# Mutating a nanobody against a Spo0A homolog

A tryptophan on a β-strand, with its broad aromatic ring, is the most distinctive residue of the site studied here. The target is the stage 0 sporulation protein A homolog from Anoxynatronum, and the binder is a 120-residue nanobody. Every structure and binding outcome below comes from computation rather than experiment.

Target sequence: MHREKILVADSSEVSRKKVCDMLNRQGYWTFQATDGAHTLRVARKLKPDLVIIDAGIWGMSAAELGRIIETDNLSTVLYLASQVTPEFLDMIQKRHVYAYLTKPLQSRQMGQILDFAMVNARKIASLTDKVTRLERSLEGRKTVDRAKGLLMDQKQLTEQEAYAYLRRKAMDNGITLEQAAEAIMQQLQPSGNSA

Starting nanobody: QVQLQESGGGLVQAGGSLRLSCAASGSISDDYAMGWYRQAPGKEREFVAGILDDDITLYADSVKGRFTISRDNDTVYLQMNSLKPEDTAVYYCAANKLGDFNPRGDADYWGQGTQVTVSS

Folding the sequences together gives this model.
């Protein structure tokens, strides 16, 4: 039973506390940040489920702050604005922003938007995890392929013989095929740079 | 192996103050939050306060403004001011990875508890 964690980045103490109080009543854990640098420091340590950024945040533009958070895979971003100006809309469109809210906030409307944002945040986190796992799996296959190539070249083995060699090494040492491949690559690349 | 040891509990009059300390016997990594839970007789254990560092703290609504959590490496402190009889409980120190932190009582490490009694 995980209770979602929301980081509220807002330089106005009054506004920040109001938002946190509303979020707490909706069942969320809340954390606070007062400027862009502070927000990044907390987001990196906490990895919150959602970051709400006030458009007037100090220290850097809200758009740049949100972009860094999403690019570094720290969280999902939701913006707060007192007015939806053409400049604000241009900012969110150019920065690939997923959602925004306007002040003053009403509890019912905020609850509905937060529910939607949290579903999307969970979906994005799940897809990111899947991509990371697939990338590791692919890199593992590339490592095995490279080790097979080295064995074929240096020990005059066929591809099937090289694979059998790797499987035996993995089995004999109680390690994965990828780990055996990594060991072979370290052992067999003493002088050359084959990048 | 980490062991947590609480100290600083005792009997105090309502409106008084106490400071709890919790020391870890081993090193706890930087990504662990430390905190305090309490359990009054006949009630479930409840979260009081938690801290990773000065920028990342949590307080239960019932103690906000009265309690202050702080941390010096592997020692966590809870300054308890303006104590009320309803604060009477056994206070437990706890440590948990921040990503797995659940204020409802799940933790990787628990202390033995220290009694705090607030008299009228």
């Amino acid at each position: 039973m995980h209770r979602e964690k929301i980081l509220v980045a807002d330089s106005s103490e009054v506004s920040r506390k109001k938002v946190c109080d509303m979020l707490n009543r909706q069942g969320y854990w809340t954390f606070q940040a007062t400027d862009g640098a502070h927000t990044l420091r907390v987001a990196r340590k906490l990895k919150p489920d959602l970051v709400i950024i006030d458009a007037g945040i100090w220290g850097m533009s809200a758009a740049e702050l949100g972009r860094i958070i999403e690019t570094d895979n720290l969280s999902t971003v939701l913006y707060l604005a007192s007015q939806v100006t053409p400049e604000f809309l241009d900012m969110i469109q150019k920065r690939h922003v997923y959602a925004y809210l306007t002040k003053p906030l009403q509890s019912r409307q905020m609850g509905q938007i937060l529910d939607f944002a949290m579903v999307n945040a969970r979906k994005i986190a799940s897809l990111t995890d899947k991509v990371t796992r697939l990338e590791r799996s692919l890199e593992g296959r590339k490592t095995v392929d490279r080790a097979k190539g080295l064995l074929m070249d240096q020990k005059q083995l066929t591809e099937q013989e090289a694979y059998a060699y790797l499987r035996r090494k993995a089995m004999d040492n109680g390690i994965t095929l990828e780990q055996a491949a990594e060991a072979i690559m370290q052992q067999l690349q003493p002088s050359g740079n084959s990048a | 192996q980490v062991q947590l040891q609480e100290s600083g509990g005792g009997l105090v009059q309502a409106g008084g103050s106490l400071r709890l300390s919790c020391a870890a016997s081993g090193s706890i990594s930087d990504d662990y939050a430390m905190g305090w839970y309490r359990q009054a007789p006949g009630k479930e254990r409840e979260f009081v306060a938690g801290i990773l560092d000065d920028d990342i703290t949590l307080y239960a609504d019932s103690v906000k403004g009265r309690f202050t959590i702080s941390r010096d490496n592997d020692t966590v402190y809870l300054q308890m001011n303006s104590l009320k009889p309803e604060d009477t409980a056994v206070y437990y120190c706890a440590a948990n990875k921040l990503g797995d932190f659940n204020p409802r009582g799940d933790a990787d490490y628990w202390g033995q508890g220290t009694q705090v009694t607030v008299s009228s």

Numbering is sequential along each chain, not an antibody scheme. All mutations are in the nanobody, and each variant is compared with the parent sequence, the best design so far. The starting design has no reliably predicted binding pose.

## Variant 1

Problem: What do Thr57→Ile/Leu58→Phe do to affinity for the target?

Solution: They raise predicted affinity greatly, and a defined pose appears. In the CDR2 loop, Phe58 rests against the target's Lys5, Trp29 and Phe31, while Ile57 grazes Phe31. An aromatic ring plausibly suits this patch of two rings and a lysine's hydrocarbon stem, though this variant cannot divide the credit. Both mutations enter the parent sequence.

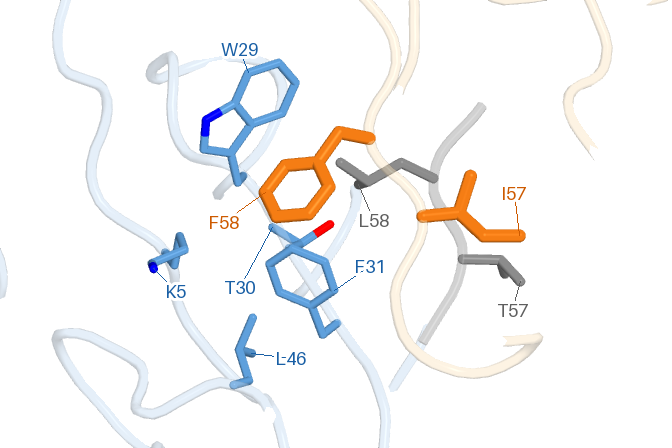
Thr57→Ile/Leu58→Phe near target Lys5, Trp29 and Phe31, with old side chains gray, new ones orange and target residues blue. The close-ups each come from a single predicted structure, whose polar contacts are dashed; only those that persist from model to model count as bonds in the text.

## Variant 2

Problem: If we swap in Ile57→Thr, does the binder hold the target any differently?

Solution: Yes, its predicted hold is far weaker. Restoring threonine leaves no reliable pose, so Phe58 is not enough without Ile57. The isoleucine's faint contact with target Phe31 hardly explains this; it may support the loop's shape.

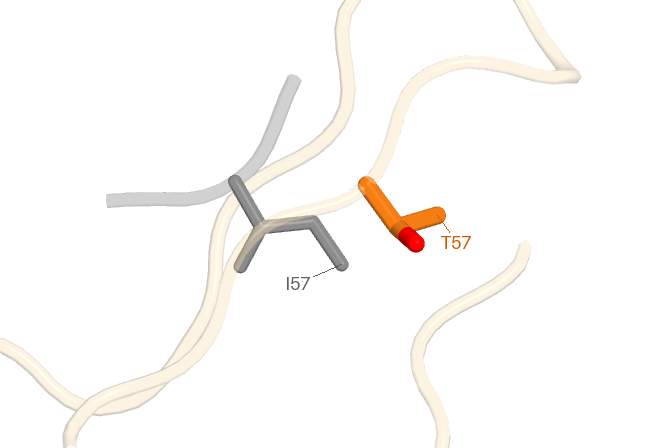
Ile57→Thr, with no target residue close enough to be drawn.

## Variant 3

Problem: Is Ile57→Thr/Asp100→Asn a neutral change for binding?

Solution: No, it is predicted to be very detrimental. The pose again becomes uncertain. Asp100, in CDR3, has no consistent target contact in the parent sequence. Since Thr57 alone causes such a loss, we learn only that Asn100 does not rescue it.

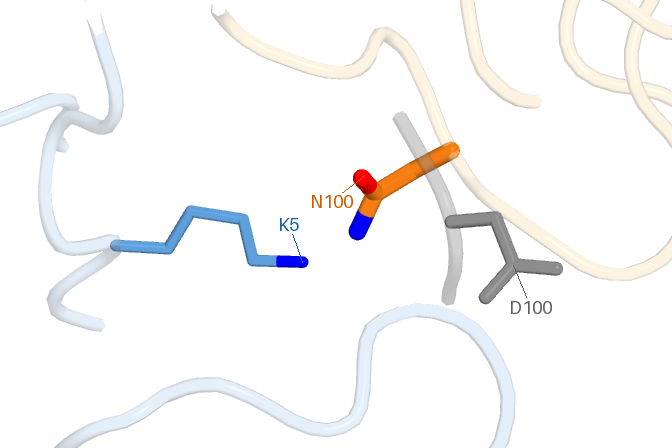
Asp100→Asn near target Lys5, with the variant laid onto the parent's pose.

## Variant 4

Problem: What do Ile56→Val/Ile57→Met do to binding?

Solution: They sharply weaken predicted binding, leaving no dependable pose. Ile56 sits against the target's Phe31, Val42, Lys45 and Leu46, a largely hydrophobic cluster. Valine is one carbon shorter and may underfill that space, while methionine replaces the branched Ile57 with a flexible chain. Either could be responsible.

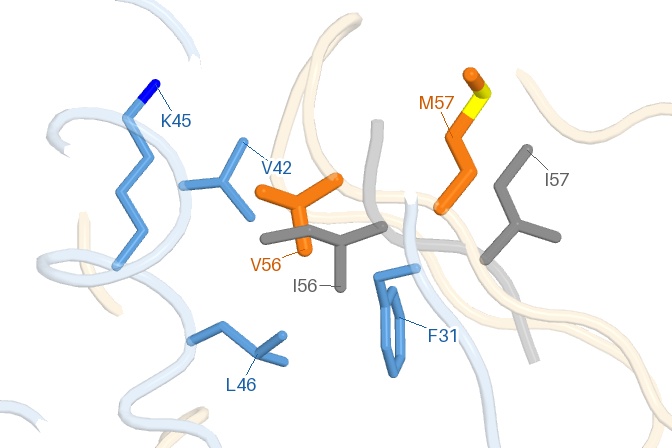
Ile56→Val/Ile57→Met beside target Phe31, Val42, Lys45 and Leu46.

## Variant 5

Problem: How does affinity respond to Asp55→Asn/Phe58→Arg?

Solution: Predicted affinity falls steeply, and the model no longer places the binder with confidence. In the parent sequence, Asp55 hydrogen-bonds to target His38 and lies against His38 and Val42. Asparagine removes its charge, while Arg58 exchanges an aromatic ring for a positive group near target Lys5. Both changes could be costly.

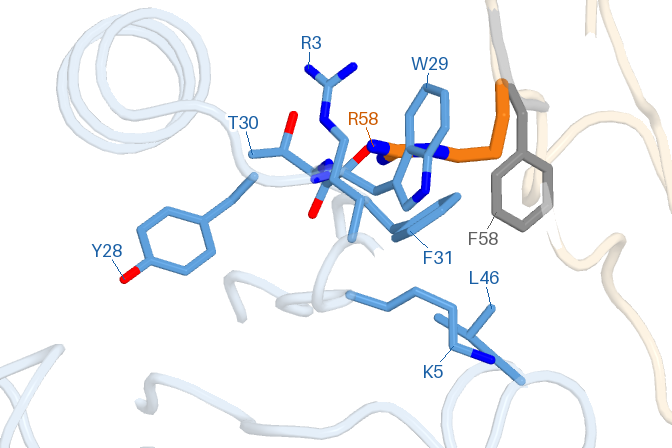
Phe58→Arg near target Lys5, Trp29 and Phe31, with the variant laid onto the parent's pose.

## Variant 6

Problem: With Phe58→Trp swapped in, does the binder's hold change?

Solution: Yes, it is predicted to hold far less well. This single mutation leaves no convincing pose, so aromatic character is not sufficient. The larger indole probably fits poorly where phenylalanine meets the target's Lys5, Trp29 and Phe31.

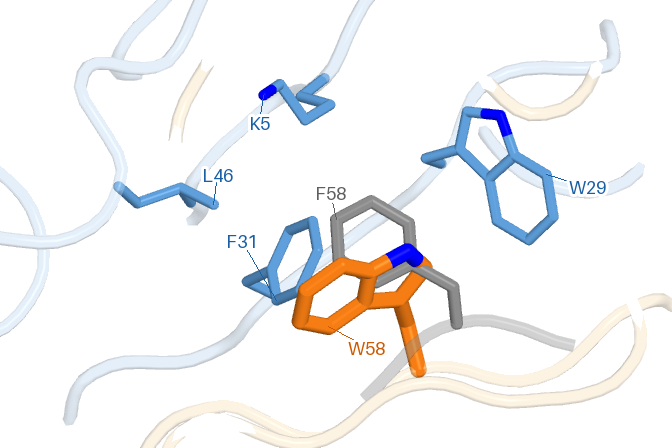
Phe58→Trp beside target Lys5, Trp29, Phe31 and Leu46.

## Variant 7

Problem: Is Ile56→Phe/Leu98→Ile neutral as far as binding goes?

Solution: No, the computed effect is strongly detrimental, with no settled pose. Both original side chains touch target Leu46, Ile56 from CDR2 and Leu98 from CDR3. A rigid ring may crowd the space that Ile56 fills, but the pair does not isolate that effect.

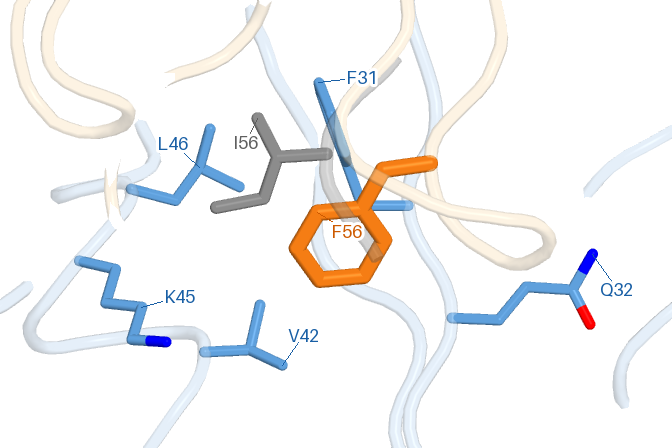
Ile56→Phe among target Phe31, Val42, Lys45 and Leu46.

## Variant 8

Problem: What does Ile56→Asn do to binding?

Solution: It greatly weakens modelled binding. Here position 56 changes alone, and the pose becomes unreliable. Asparagine is fairly close to isoleucine in size, but its polar amide is probably a poor partner for the target's Phe31, Val42 and Leu46.

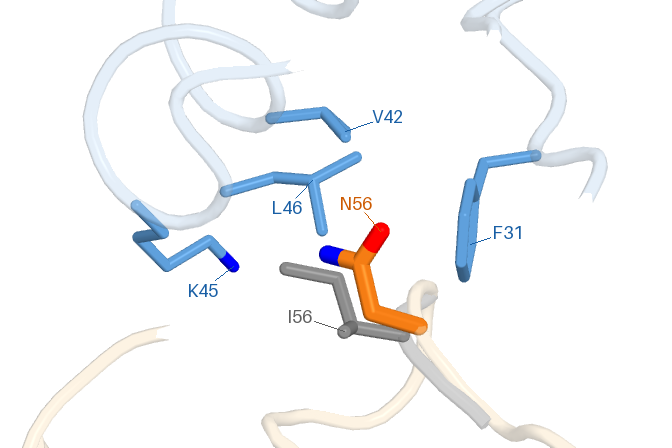
Ile56→Asn near target Phe31, Val42, Lys45 and Leu46, with the variant laid onto the parent's pose.

## Variant 9

Problem: What effect does Tyr59→Ile have on affinity?

Solution: It raises predicted affinity. Tyr59, in CDR2, only brushes the target's Arg3 and Trp29, and isoleucine keeps just the light touch on Trp29. These contacts do not explain the gain, although a smaller neighbour might help Phe58 settle. Ile59 joins the parent sequence.

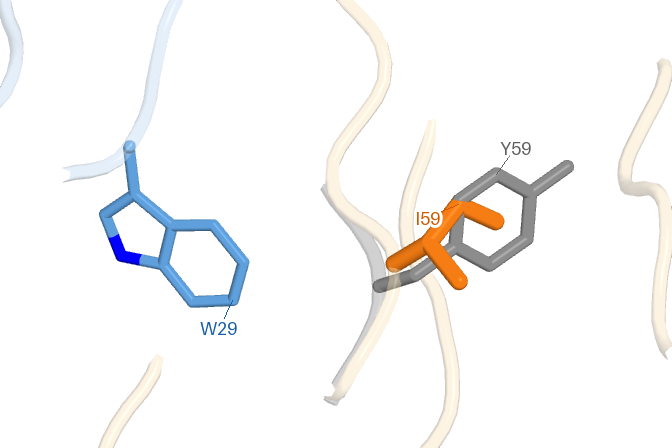
Tyr59→Ile beside target Trp29.

## Variant 10

Problem: If we introduce Phe58→Ile/Gly99→Gln, does the binder hold on any differently?

Solution: Yes, its predicted hold weakens, though a pose remains. Ile58 still meets the target's Trp29 and Phe31 but no longer packs against Lys5. In CDR3, Gly99 skims Lys5, and glutamine adds only a slight contact with His2. Lost packing at position 58 is a plausible cause, but Gln99 may contribute.

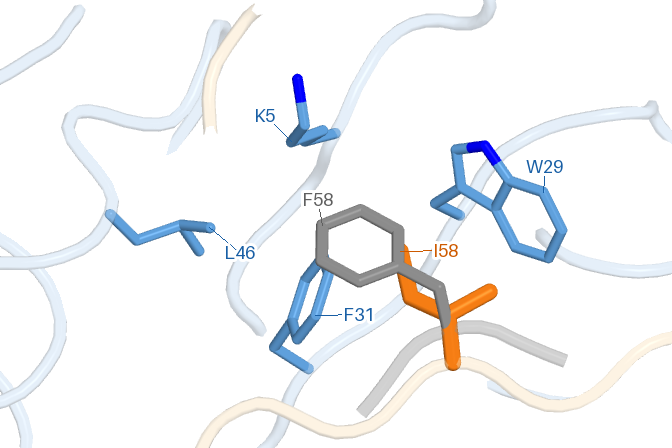
Phe58→Ile beside target Lys5, Trp29 and Phe31.

## Variant 11

Problem: Is Leu98→Ile a neutral change for binding?

Solution: Yes, it is predicted to be about neutral. In the current parent sequence, Leu98 only grazes target Lys45, and isoleucine does likewise. This tolerance points toward Phe56 as the trouble in variant 7, although that had a different parent. Leu98 stays for now.

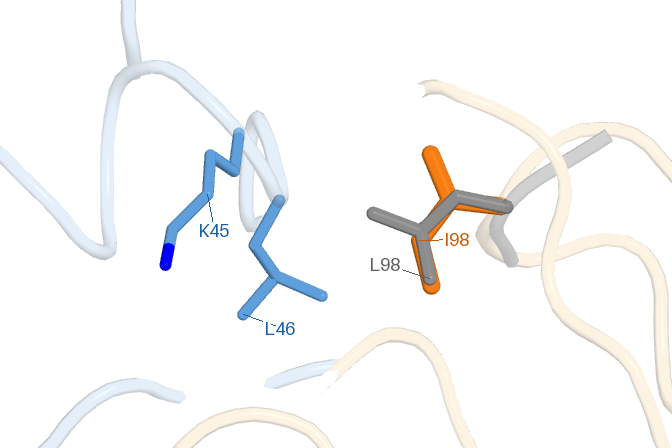
Leu98→Ile near target Lys45 and Leu46.

## Variant 12

Problem: What do Asp55→Arg/Gly99→Asp do to binding?

Solution: They severely weaken predicted binding, and no credible pose emerges. Arginine removes the carboxylate that hydrogen-bonds to target His38 and brings positive charge toward Arg41 and Lys45. Asp99 might seem a good partner for target Lys5, but it either fails to compensate or adds to the harm.

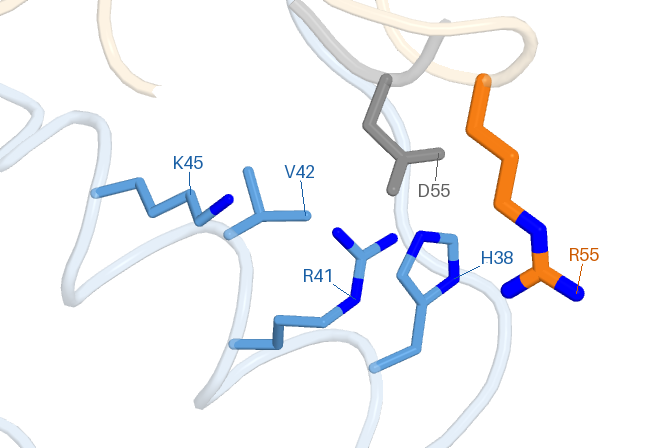
Asp55→Arg near target His38, Arg41, Val42 and Lys45.

## Variant 13

Problem: What happens to affinity with Asp55→Gln/Ile59→Met?

Solution: Predicted affinity drops a long way, and the pose is again uncertain. Glutamine can form hydrogen bonds, but it is longer than aspartate and uncharged, so it may suit target His38 less well. Met59 also replaces a residue touching target Trp29, leaving the cause unresolved.

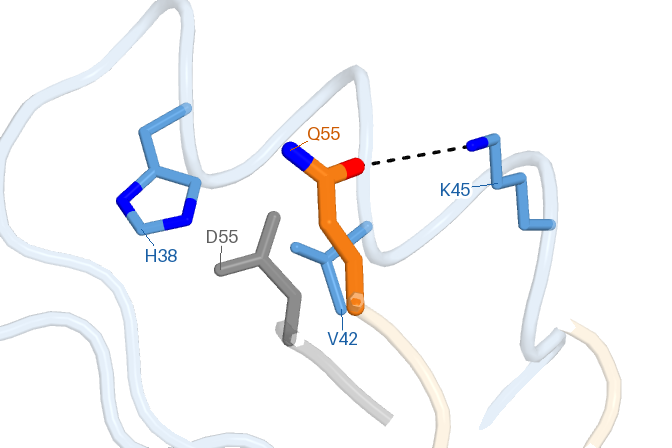
Asp55→Gln near target His38, Val42 and Lys45.

## Variant 14

Problem: If we swap in Leu98→Val/Gly99→Val, does the binder's hold differ?

Solution: Yes, it is predicted to hold on better. Val98 gives up the faint contact with target Lys45, while Val99 makes a backbone hydrogen bond to target Lys5, which glycine only brushed. The binder's Asp100 now packs against Lys5 too. Valine may restrict the loop to a helpful shape, though neither mutation is tested alone. Both enter the parent sequence.

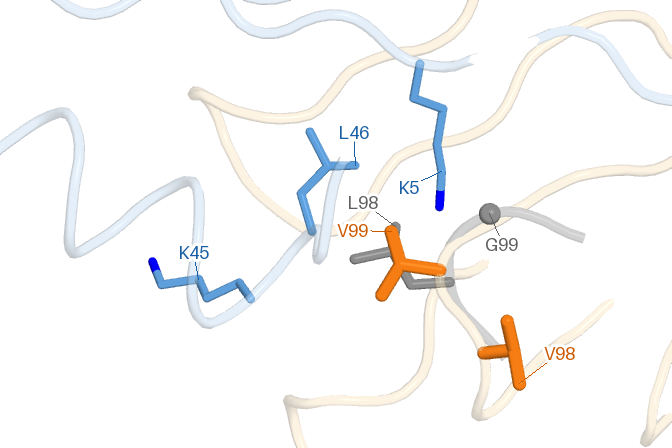
Leu98→Val/Gly99→Val near target Lys5, Lys45 and Leu46.

## Variant 15

Problem: Is Ile56→Val/Phe58→Leu neutral for binding?

Solution: No, it is computed to be highly detrimental. A pose survives and shows what is lost. Val56 keeps only target Phe31, losing Val42, Lys45 and Leu46, while Leu58 keeps Trp29 and Phe31 but loses Lys5. The binder's Asp100 also loses its packing and salt bridge with Lys5. A new salt bridge from binder Asp55 to target Lys45 apparently cannot offset the thinner interface.

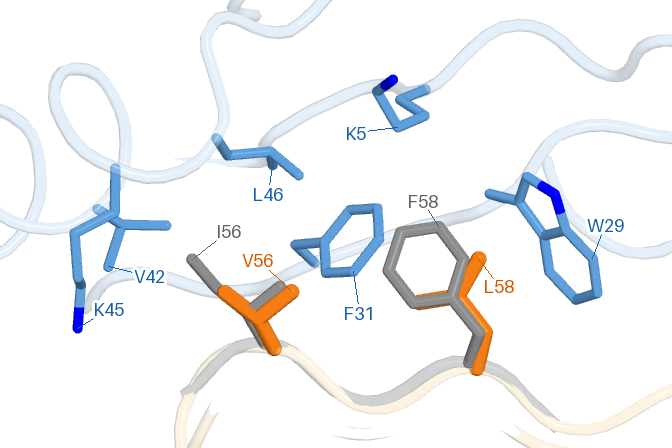
Ile56→Val/Phe58→Leu beside target Lys5, Trp29, Phe31, Val42, Lys45 and Leu46.

## Variant 16

Problem: What do Ile57→Pro/Asp100→Tyr do to binding?

Solution: They weaken predicted binding markedly, leaving no trustworthy pose. Tyrosine cannot reproduce Asp100's salt bridge with target Lys5. Proline replaces Ile57, which lightly touches target Phe31, and may distort the backbone between two major contact residues. The effects cannot be separated.

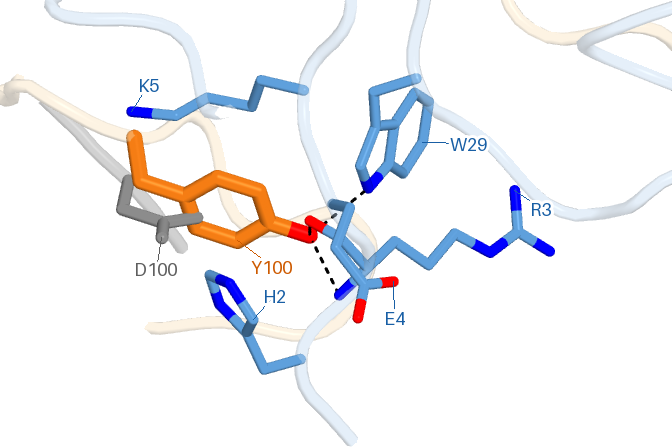
Asp100→Tyr near target His2, Arg3, Lys5 and Trp29.

## Variant 17

Problem: How do Ile56→Gly/Val99→Ile affect affinity?

Solution: They lower predicted affinity greatly, and the binder has no well-defined placement. Glycine removes the whole side chain that meets the target's Phe31, Val42, Lys45 and Leu46. Isoleucine could in principle keep Val99's backbone hydrogen bond to target Lys5, so Gly56 is the likelier cause.

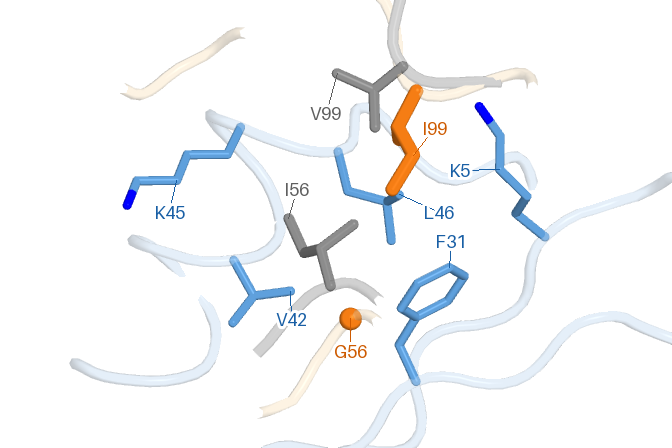
Ile56→Gly/Val99→Ile near target Lys5, Phe31, Val42, Lys45 and Leu46.

## What the target wants from a binder

The best design is variant 14, carrying Thr57→Ile/Leu58→Phe/Tyr59→Ile/Leu98→Val/Gly99→Val. It has a confidently modelled interface and is predicted to bind far better than the starting design.

Final nanobody: QVQLQESGGGLVQAGGSLRLSCAASGSISDDYAMGWYRQAPGKEREFVAGILDDDIIFIADSVKGRFTISRDNDTVYLQMNSLKPEDTAVYYCAANKVVDFNPRGDADYWGQGTQVTVSS

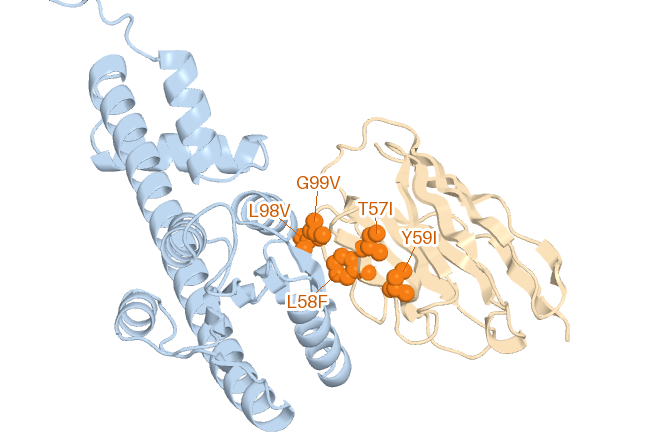
The whole final complex, with the target pale blue, the binder pale orange and side chains that differ from the start as orange spheres.

The predictions favor a closely fitted hydrophobic centre in CDR2. Binder Ile56 spans the target's strand residue Phe31 and helix residues Val42, Lys45 and Leu46, while Phe58 covers Lys5, Trp29 and Phe31 on the strands. Isoleucine is favored over threonine at 57 and over tyrosine at 59, despite making little contact.

Around that centre, the predictions favor acidic side chains facing basic target residues. Binder Asp55 hydrogen-bonds to His38, and Asp53, Asp61 and Asp100 form salt bridges with Lys45, Arg3 and Lys5 respectively. In CDR3, the favored valine pair at 98 and 99 comes with a backbone hydrogen bond to Lys5. Binder Phe47, Leu52 and Pro103 add packing against target Trp29, Lys45 and Met1 respectively. These three, like Asp53 and Asp61, are never mutated, so their importance is untested.

The clearest things to avoid, according to the predictions, are asparagine at binder position 56, threonine at 57 and tryptophan at 58, each very costly alone. Paired mutations also argue, less directly, against resizing Ile56, making position 58 aliphatic or charged, and giving up Asp55.